The site on this target, a nuclear transport factor 2 family protein from Stappiaceae, poses a mixed chemical problem. Its strands carry leucine and valine side chains beside lysine and arginine, while the neighbouring helical and loop segments add acidic groups and exposed backbone. A binder has to cover the greasy parts without leaving polar groups stranded or pushing like charges together.

The binder here is a nanobody (VHH). All the structures and outcomes below come from a model, and none has been checked by experiment.

Target sequence: MTLEETIDIYCAAWSERDPSYRQDLLGRSVAEDVRYTDPETDVTGIAALVDHISGVLAKRVGAKILRTSSVDSHHGSARFAWQMVNADGTVLPEGLDVVWIDAQSGKLSAVFGFFGPLKREG

Starting nanobody: QVQLVESGGGLVQPGGSLRLSCAASGFTLKDYLMIWVRQAPGKGPEWIAYINNGRSETRDDSTKGRFTISRDNAKNTLYLQMTSLKPEDTALYYCARASRDDAGSYYRGPGTQVTVSS

Predicted complex (target, then binder):
């Protein structure tokens, strides 16, 4: 499985409302002890990440989370952009994830999410 | 200067087909997340299909495999092929370019009306 395929399975988990299937998608894409962080949360392990995603999806019925850039990678790290498309077709600003990749399994061992674009200093 | 103009709608009998077009100007269509959205009378808008560079999906819970999104990069034009049309598909259909920077924002066209009726 390519890194792009692994990241796309990971992103699909963020759009999956069935927690059991979400756990299956995460099991195929992230390490059992994955560390996930964003500005609002810091969790470890697939079960905690499944539960966190449940809380996000409960507030945004009908939303999809999509990778919106290529995957840029080097030396066991990668980055990609993503967007949430709300049920009505409106979107949130583009986010950025940086991930670490476990060399043995090819799965994501850590995810560091950031919301919105960087500000330019003027 | 960013413009999206939809066409191809109209009145069609149940079971019929239509191909909607969305002509884009002022930007390169393939570089953006593009979305088909519909709004039925008295209802809120809903996304029905999206495409970005290399990936596309239709919303299966509402379209049930009857719609296909595509694009022609040389013409800078987005398409929605609709088949087996039903009265519940009656809606204003518009294309949207997702904003990367502004929450809840996108550029959209005025839309093209699809009416499915006997």
């Amino acid at each position: 499985m390519t890194l792009e395929e692994t990241i796309d399975i990971y992103c699909a988990a963020w759009s999956e409302r069935d927690p059991s299937y979400r756990q299956d998608l995460l099991g195929r894409s992230v390490a059992e002890d994955v560390r996930y962080t964003d500005p609002e949360t810091d969790v470890t392990g697939i079960a905690a990440l499944v539960d966190h995603i449940s809380g996000v999806l409960a507030k945004r019925v009908g939303a999809k989370i999509l990778r919106t850039s290529s995957v840029d990678s080097h030396h066991g790290s990668a980055r990609f952009a993503w967007q949430m498309v709300n049920a009505d077709g409106t979107v949130l600003p583009e986010g950025l994830d940086v991930v670490w990749i476990d060399a043995q399994s090819g799965k994501l061992s850590a995810v560091f999410g950031f919301f919105g674009p960087l500000k330019r200093e003027g | 200067q960013v413009q999206l103009v939809e066409s191809g709608g109209g009145l069609v009998q149940p079971g019929g087909s239509l191909r909607l077009s969305c002509a884009a100007s002022g930007f390169t269509l393939k570089d953006y997340l593009m979305i088909w959205v519909r709004q039925a009378p008295g209802k809120g808008p809903e996304w029905i299909a999206y495409i970005n560079n290399g990936r596309s999906e239709t919303r299966d819970d509402s379209t049930k495999g009857r719609f296909t999104i595509s694009r022609d990069n040389a013409k800078n034009t987005l398409y929605l092929q609709m088949t087996s049309l039903k009265p519940e598909d009656t809606a204003l259909y518009y294309c949207a370019r997702a904003s990367r920077d502004d929450a809840g924002s996108y550029y959209r066209g005025p839309g093209t009306q699809v009416t499915v009726s006997s």

Residues are numbered sequentially along each chain, with no antibody numbering scheme. Every mutation is in the nanobody, and each round is built on and compared with the best design so far.

## Round 1: Glu57 and Asp101

Tryptophan in place of Glu57 in CDR2, with methionine in place of Asp101 in CDR3, is predicted to be severely damaging. Glu57 forms a salt bridge with target Lys64, whereas Asp101 only grazes target Pro93 and Pro117. The variant has no reliable bound structure. Trading a charge pair for a bulky ring is a plausible cause, but the two mutations cannot be separated.

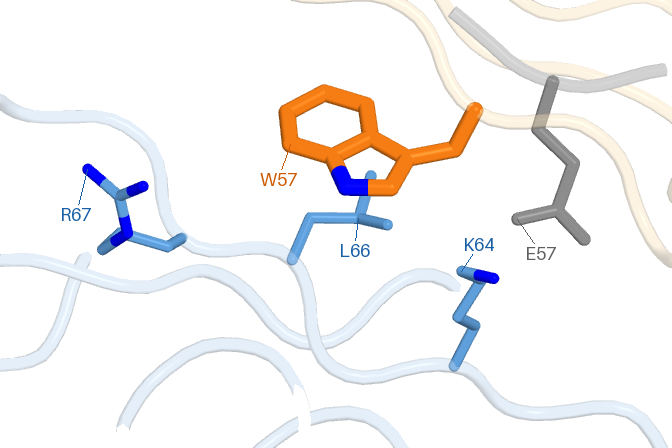
Tryptophan (orange) in place of Glu57 (gray), with target Lys64, Leu66 and Arg67 in blue. In every panel, a dashed line is a polar contact in that particular model; only those that persist from model to model count as bonds in the text.

## Round 2: Arg100

With asparagine in place of Arg100 in CDR3, the nanobody is far less likely to bind, by the model. Arg100 lies against target Glu94, and their backbones share a hydrogen bond. Asparagine could in principle keep that bond, yet no convincing complex emerges, which suggests that arginine's length or charge matters.

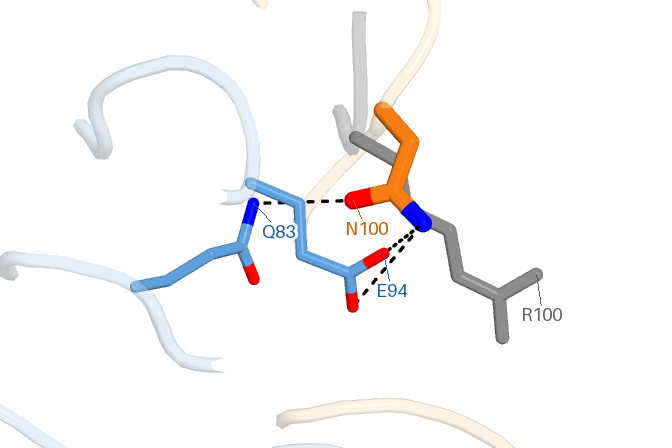
Asparagine in place of Arg100, with target Gln83 and Glu94.

## Round 3: Asn53

Glycine in place of Asn53 in CDR2 is predicted to be beneficial and is carried forward. Neither residue touches the target consistently, so contacts do not explain the gain. Glycine may let the loop adopt a more comfortable backbone shape.

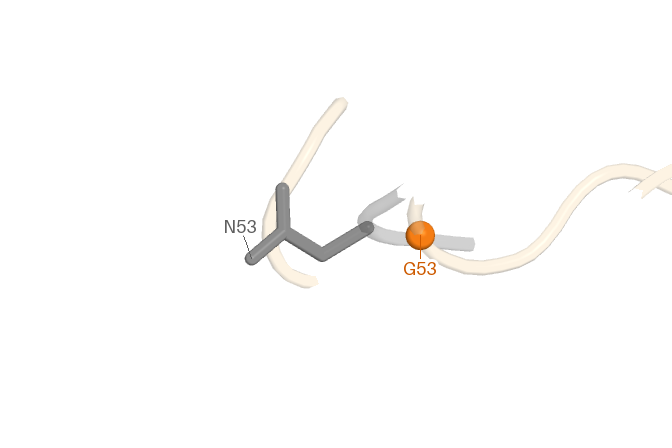
Glycine in place of Asn53, with no target residue near enough to show.

## Round 4: Arg55

Glutamine in place of Arg55 in CDR2 is predicted to destabilize the complex greatly. In the Gly53 design, Arg55 rests against target Arg67 and hydrogen-bonds to its backbone, despite their like charges. Glutamine removes the repulsion, but the model can no longer place the nanobody with confidence. In this setting, arginine's contacts seem to outweigh its electrostatic cost.

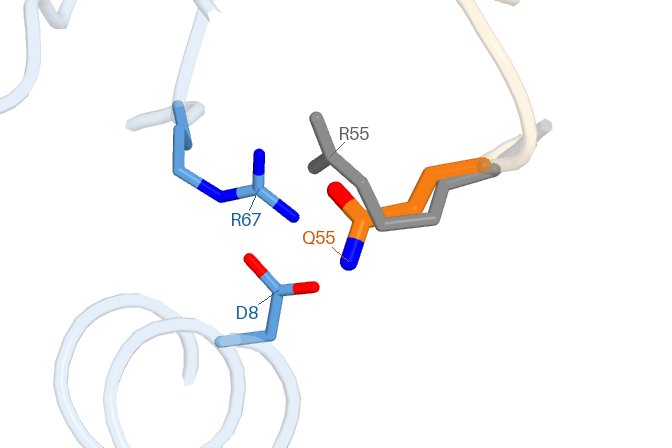
Glutamine in place of Arg55, overlaid on the earlier pose, with target Asp8 and Arg67.

## Round 5: Asn52

Alanine in place of Asn52 in CDR2 is predicted to be neutral and is not kept. The hydrogen bond to the backbone of target Arg67 disappears, and alanine just brushes that residue and target Leu66. Elsewhere, binder Leu33 gains contact with target Thr68 and binder Arg100 forms a salt bridge with target Glu94, which may offset the loss.

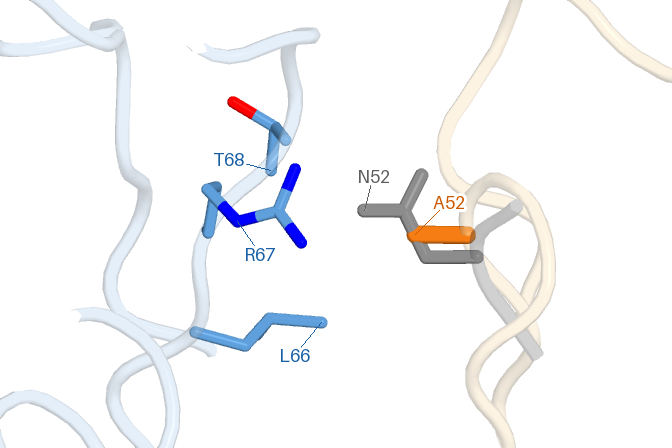
Alanine in place of Asn52, with target Leu66, Arg67 and Thr68.

## Round 6: Tyr106

Alanine in place of Tyr106 in CDR3 is predicted to be tolerated, with no gain, so tyrosine stays. The ring's contact with target Thr90 goes, as does that between binder Ala103 and target Pro93. In possible compensation, binder Tyr50 meets target Lys64, and binder Ser105 hydrogen-bonds to the backbone of target Gly89.

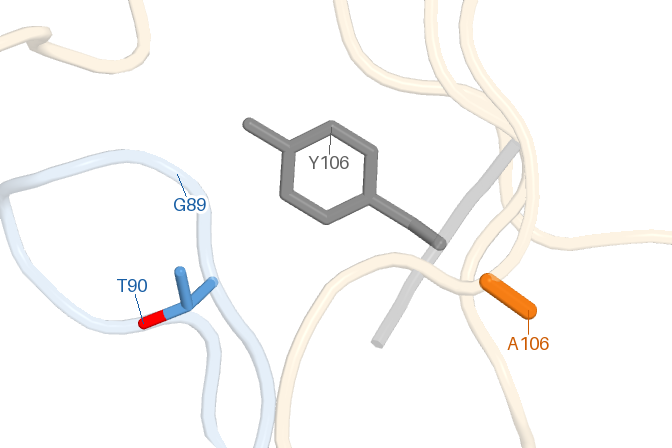
Alanine in place of Tyr106, with target Gly89 and Thr90.

## Round 7: Arg55 and Glu57

Asparagine in place of Arg55, together with isoleucine in place of Glu57, is predicted to be highly deleterious. The original pair grips target Arg67 and Lys64, and the variant has no dependable pose. Asparagine has much less reach than arginine and isoleucine cannot form a salt bridge, so either could be responsible.

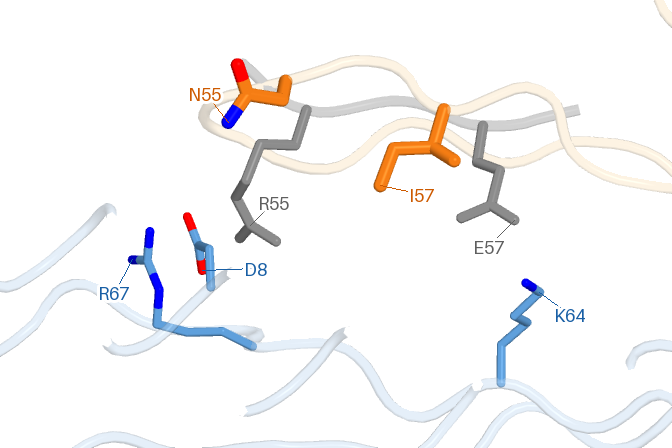
Asparagine in place of Arg55 and isoleucine in place of Glu57, overlaid on the earlier pose, with target Asp8, Lys64 and Arg67.

## Round 8: Arg100 and Ala103

Combining asparagine in place of Arg100 with phenylalanine in place of Ala103 makes binding much less likely, by the model. These CDR3 residues normally sit against target Glu94 and Pro93, respectively, and the variant's placement is uncertain. Asparagine is already damaging alone, so this shows only that phenylalanine does not rescue it.

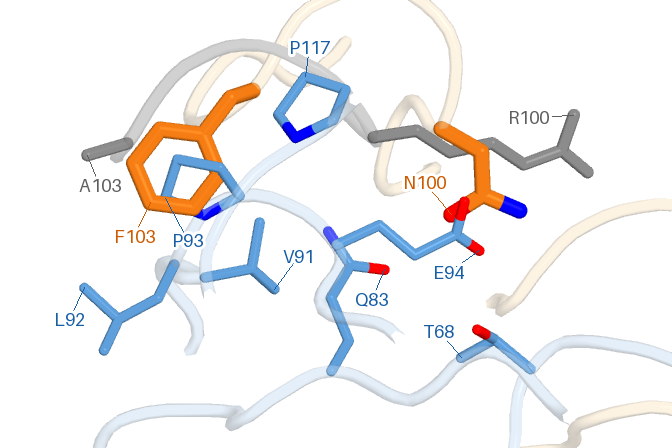
Phenylalanine in place of Ala103 and asparagine in place of Arg100, overlaid on the earlier pose, with target residues including Gln83, Pro93 and Glu94.

## Round 9: Arg59

Isoleucine in place of Arg59 in CDR2 is predicted to be very damaging. Arginine donates a hydrogen bond to the backbone of target Ala87. A short, branched hydrocarbon cannot replace that bond, which may be why the model finds no trustworthy arrangement.

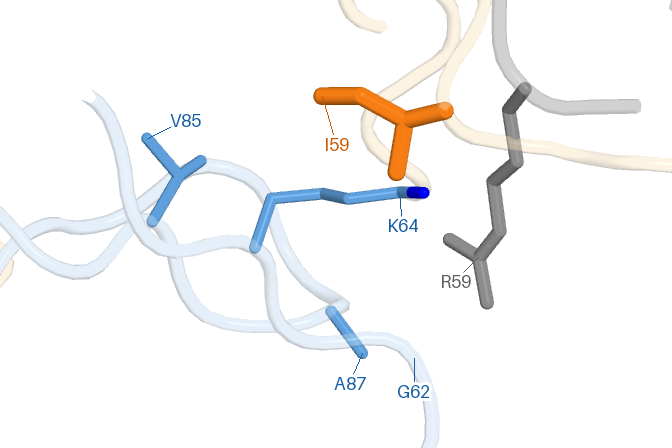
Isoleucine in place of Arg59, overlaid on the earlier pose, with target Gly62, Lys64, Val85 and Ala87.

## Round 10: Ala103

Putting isoleucine in place of Ala103 is predicted to destabilize the complex severely. Alanine fits against target Pro93, while the variant yields no clear binding mode. More hydrophobic surface might seem to suit a proline, but this spot probably has little room, or the loop copes poorly with a larger residue.

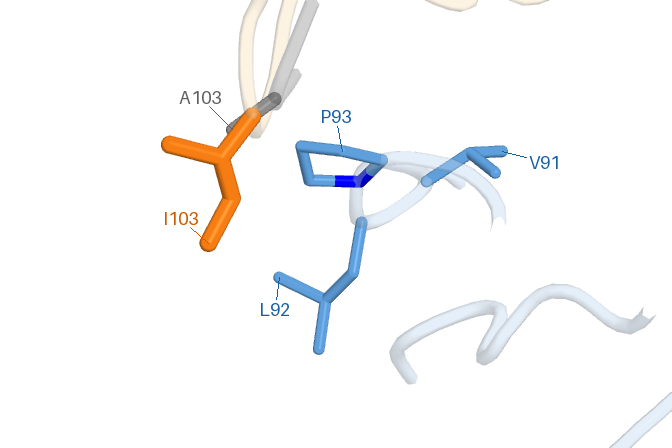
Isoleucine in place of Ala103, with target Val91, Leu92 and Pro93.

## Round 11: Arg55

Isoleucine in place of Arg55 is predicted to be strongly deleterious. Its side chain cannot reproduce arginine's hydrogen bond to the backbone of target Arg67, and no reliable complex results. Since polar glutamine also fares badly in this background, lost polarity is unlikely to be the whole explanation.

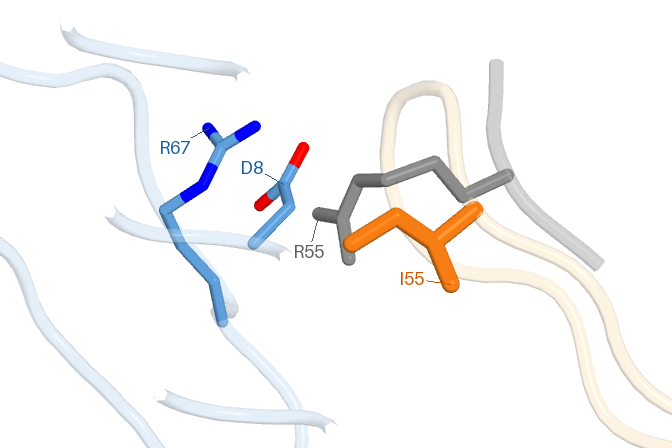
Isoleucine in place of Arg55, with target Asp8 and Arg67.

## Round 12: Arg59 and Gly104

With alanine in place of both Arg59 and Gly104, the design is far less likely to bind, by the model. Arg59 bonds to the backbone of target Ala87, and Gly104 in CDR3 pairs backbone to backbone with target Val91. There is no credible new pose to inspect. Losing arginine could be enough, given round 9, so the cost of a methyl group at 104 is unknown.

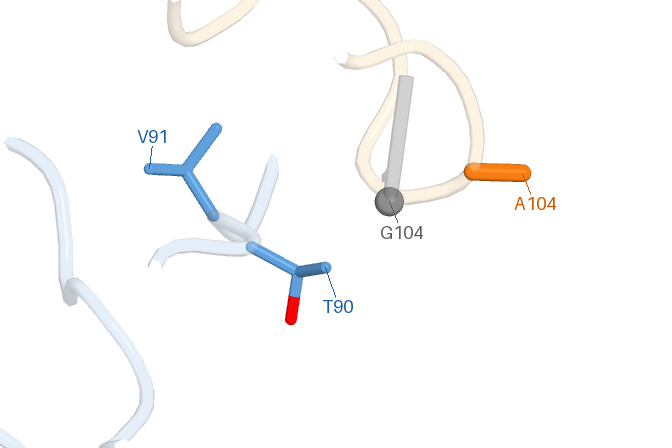
Alanine in place of Gly104, with target Thr90 and Val91.

## Round 13: Asn52 and Arg55

Alanine in place of Asn52, together with glutamine in place of Arg55, is predicted to be advantageous, and both are carried forward. The old residues each hydrogen-bond to the backbone of target Arg67. Now the pose shifts and both new side chains lie against target Leu66. Gln55 also contacts target Ala12 and hydrogen-bonds to target Ser15 and the backbone of target Ile65, and the two arginines no longer confront each other.

In CDR1, Asp31 picks up hydrogen bonds to target Ser69 and Ser70. Binder Ile35 leaves target Val85, and framework Trp47 leaves target Gly62 and Lys64. Singly, the alanine is neutral and the glutamine very damaging, so the gain belongs to the pair. Perhaps trimming position 52 permits the shift that brings glutamine to its new partners.

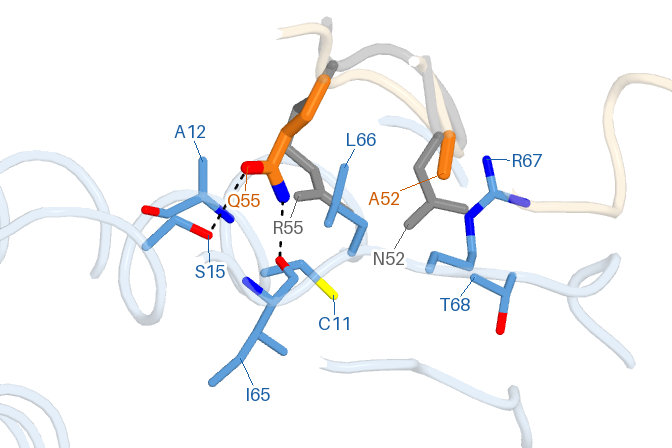
Glutamine in place of Arg55 and alanine in place of Asn52, with the old binder overlaid on the new pose, beside target Ala12, Ser15, Ile65, Leu66 and Arg67.

## Round 14: Leu33

Isoleucine in place of Leu33 in CDR1 is predicted to be damaging. Leucine contacts target Val85 and Val91, and isoleucine keeps both while adding target Thr68 and Gln83. However, binder Asp31 loses its backbone bond with target Ser69 and its packing against target Ser70. Branching next to the backbone may disturb CDR1 more than the added contacts repay.

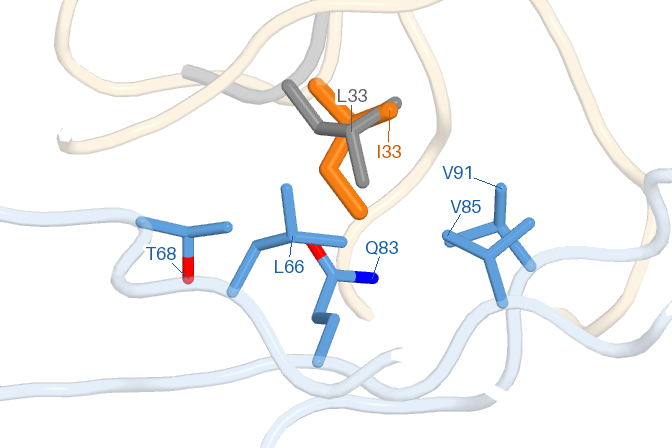
Isoleucine in place of Leu33, with target Leu66, Thr68, Gln83, Val85 and Val91.

## Round 15: Gly54 and Ala98

Tyrosine in place of Gly54 in CDR2, plus phenylalanine in place of Ala98 in CDR3, is predicted to destabilize the complex sharply. Glycine hardly reaches target Asp8, whereas tyrosine lies against it and hydrogen-bonds to target Glu5. Phenylalanine keeps alanine's contact with target Val91.

Yet hydrogen bonds vanish from binder Asp31, Gly53 and Ser99 to target Ser70, Arg67 and Gln83, respectively. One or both rings may keep the loops from seating closely.

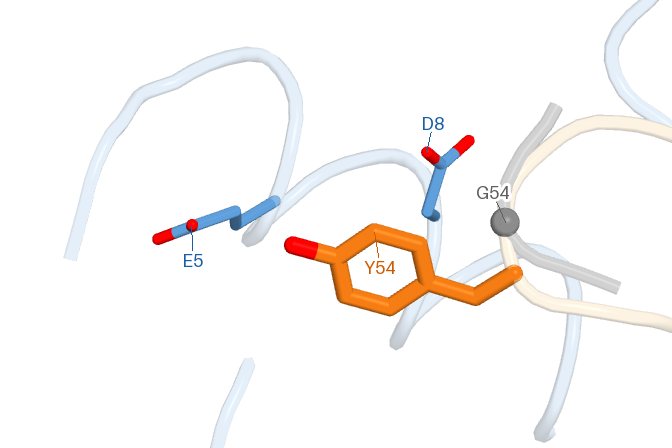
Tyrosine in place of Gly54, with target Glu5 and Asp8.

## Round 16: Asp101

Arginine in place of Asp101 is predicted to stabilize the complex greatly and is carried forward. Aspartate puts a negative charge near target Glu94. Arginine removes that conflict and lays its long side chain against target Pro117. No salt bridge from Arg101 appears, so relief of repulsion and new packing are the likeliest explanations.

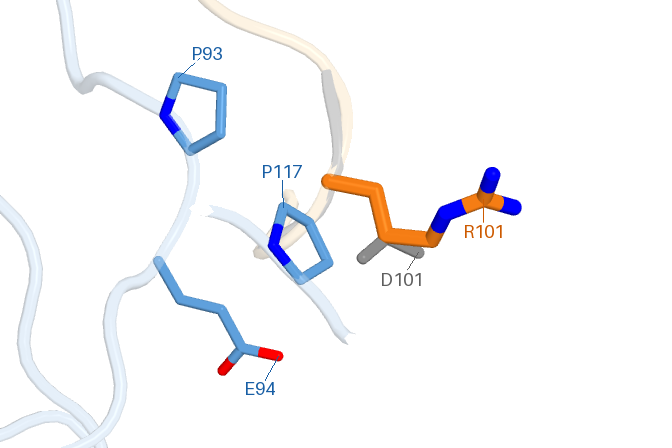
Arginine in place of Asp101, with target Pro93, Glu94 and Pro117.

## Round 17: Gly53 and Tyr106

Serine in place of Gly53, with alanine in place of Tyr106, is predicted to be highly deleterious. Position 53 trades its backbone pairing with target Arg67 for a bond to the backbone of target Ser69. Tyr106 by now bonds to the backbone of target Gly89 and rests on target Val91, and alanine does neither.

Binder Lys30 also loses its salt bridge to target Glu4, and binder Asp31 lets go of target Ser69. Serine cannot take all the blame, because the tolerance for Ala106 in round 6 belongs to an earlier pose.

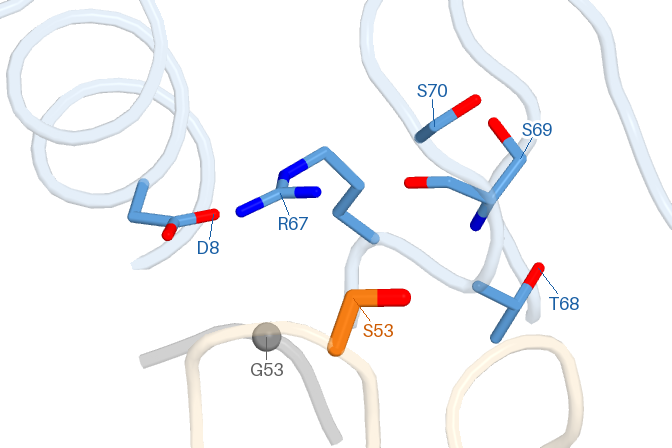
Serine in place of Gly53, with target Asp8, Arg67, Thr68, Ser69 and Ser70.

## Round 18: Gly54 and Arg100

Histidine in place of Gly54 and glutamine in place of Arg100 leave the nanobody less likely to bind, by the model. Histidine keeps glycine's backbone bond to target Asp8 and adds packing and a side-chain bond there. Glutamine preserves arginine's bonds to target Thr68 and Glu94 and also touches target Gln83.

Meanwhile, binder Gly53 loses its backbone pairing with target Arg67, and binder Leu33 moves from target Thr68 to Leu66. The lost pairing, or the missing positive charge near target Glu94, may outweigh the local gains.

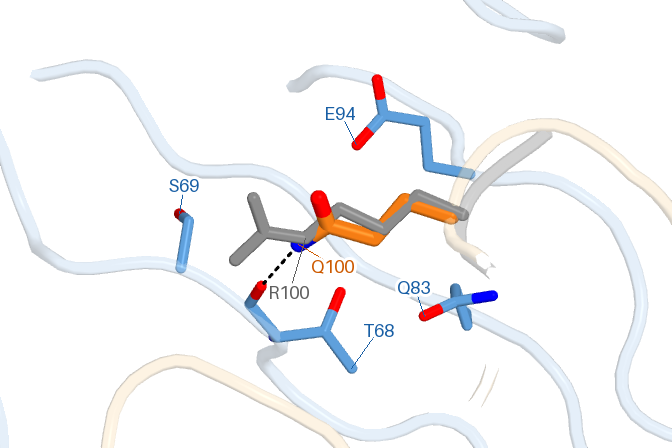
Glutamine in place of Arg100, with target Thr68, Ser69, Gln83 and Glu94.

## Round 19: Arg100 and Arg101

Tyrosine in place of Arg100, alongside leucine in place of Arg101, is predicted to be severely damaging. Tyrosine still touches and hydrogen-bonds to target Glu94, but the bonds to the target backbone at Thr68 and Glu94 are gone. Leucine fails to keep the contact with target Pro117.

Binder Asp31, Leu33 and Gly53 also lose interactions with target Ser70, Thr68 and Arg67, respectively. Target Arg67 gains a salt bridge with binder Asp31 but comes close to the positive binder Lys30. The disturbance seems to spread across the interface, and neither mutation can be singled out.

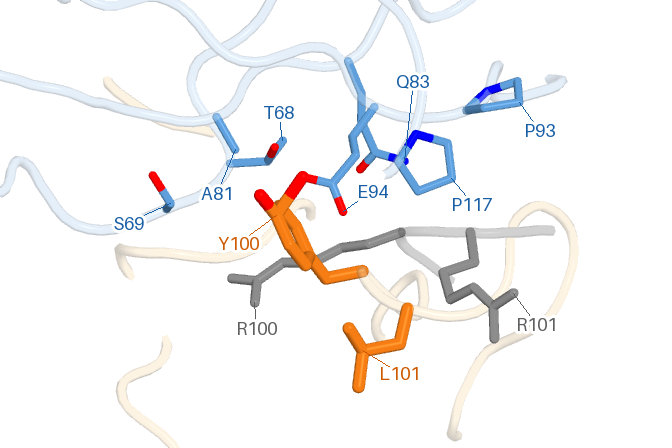
Tyrosine in place of Arg100 and leucine in place of Arg101, with target residues including Thr68, Glu94 and Pro117.

## The resulting design

The best design overall comes from round 16 and is far more likely to bind than the starting nanobody, by the model, with a confidently predicted interface. It carries alanine in place of Asn52, glycine in place of Asn53, glutamine in place of Arg55 and arginine in place of Asp101.

Final sequence: QVQLVESGGGLVQPGGSLRLSCAASGFTLKDYLMIWVRQAPGKGPEWIAYIAGGQSETRDDSTKGRFTISRDNAKNTLYLQMTSLKPEDTALYYCARASRRDAGSYYRGPGTQVTVSS

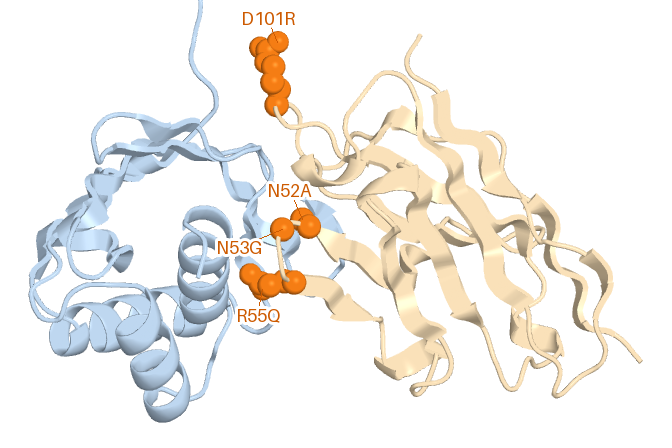
The whole final complex, with the target in pale blue, the binder in pale orange and the side chains that differ from the start as orange spheres.

## What this target wants from a binder

The predictions favor a compact CDR2 that sits close to the target's backbone. Ala52 and Gln55 work as a pair around target Leu66, with the glutamine also bonding to target Ser15 and Ile65. Gly53 and Gly54 use their backbones to bond with target Arg67 and Asp8. In CDR1, Lys30 pairs with target Glu4, Asp31 holds target Ser69 and Ser70, and leucine is preferred to isoleucine at 33.

In CDR3, they favor long, positive side chains at 100 and 101, by target Glu94 and Pro117, and a small residue at 103 against target Pro93. Binder Leu33, Ala98 and Tyr106 cover target Val91, while Gly104 pairs with its backbone.

The predictions argue against an acidic residue at 101, a bulky one at 103 and replacing Arg55 on its own. Enlarging 53, 54 or 98 and replacing Glu57 also look risky, although that evidence comes from double mutations, and Arg59 matters at least in the earlier pose. Above all, they disfavor extra side-chain contacts that come at the expense of backbone hydrogen bonds to the target's stretch from Arg67 to Ser70.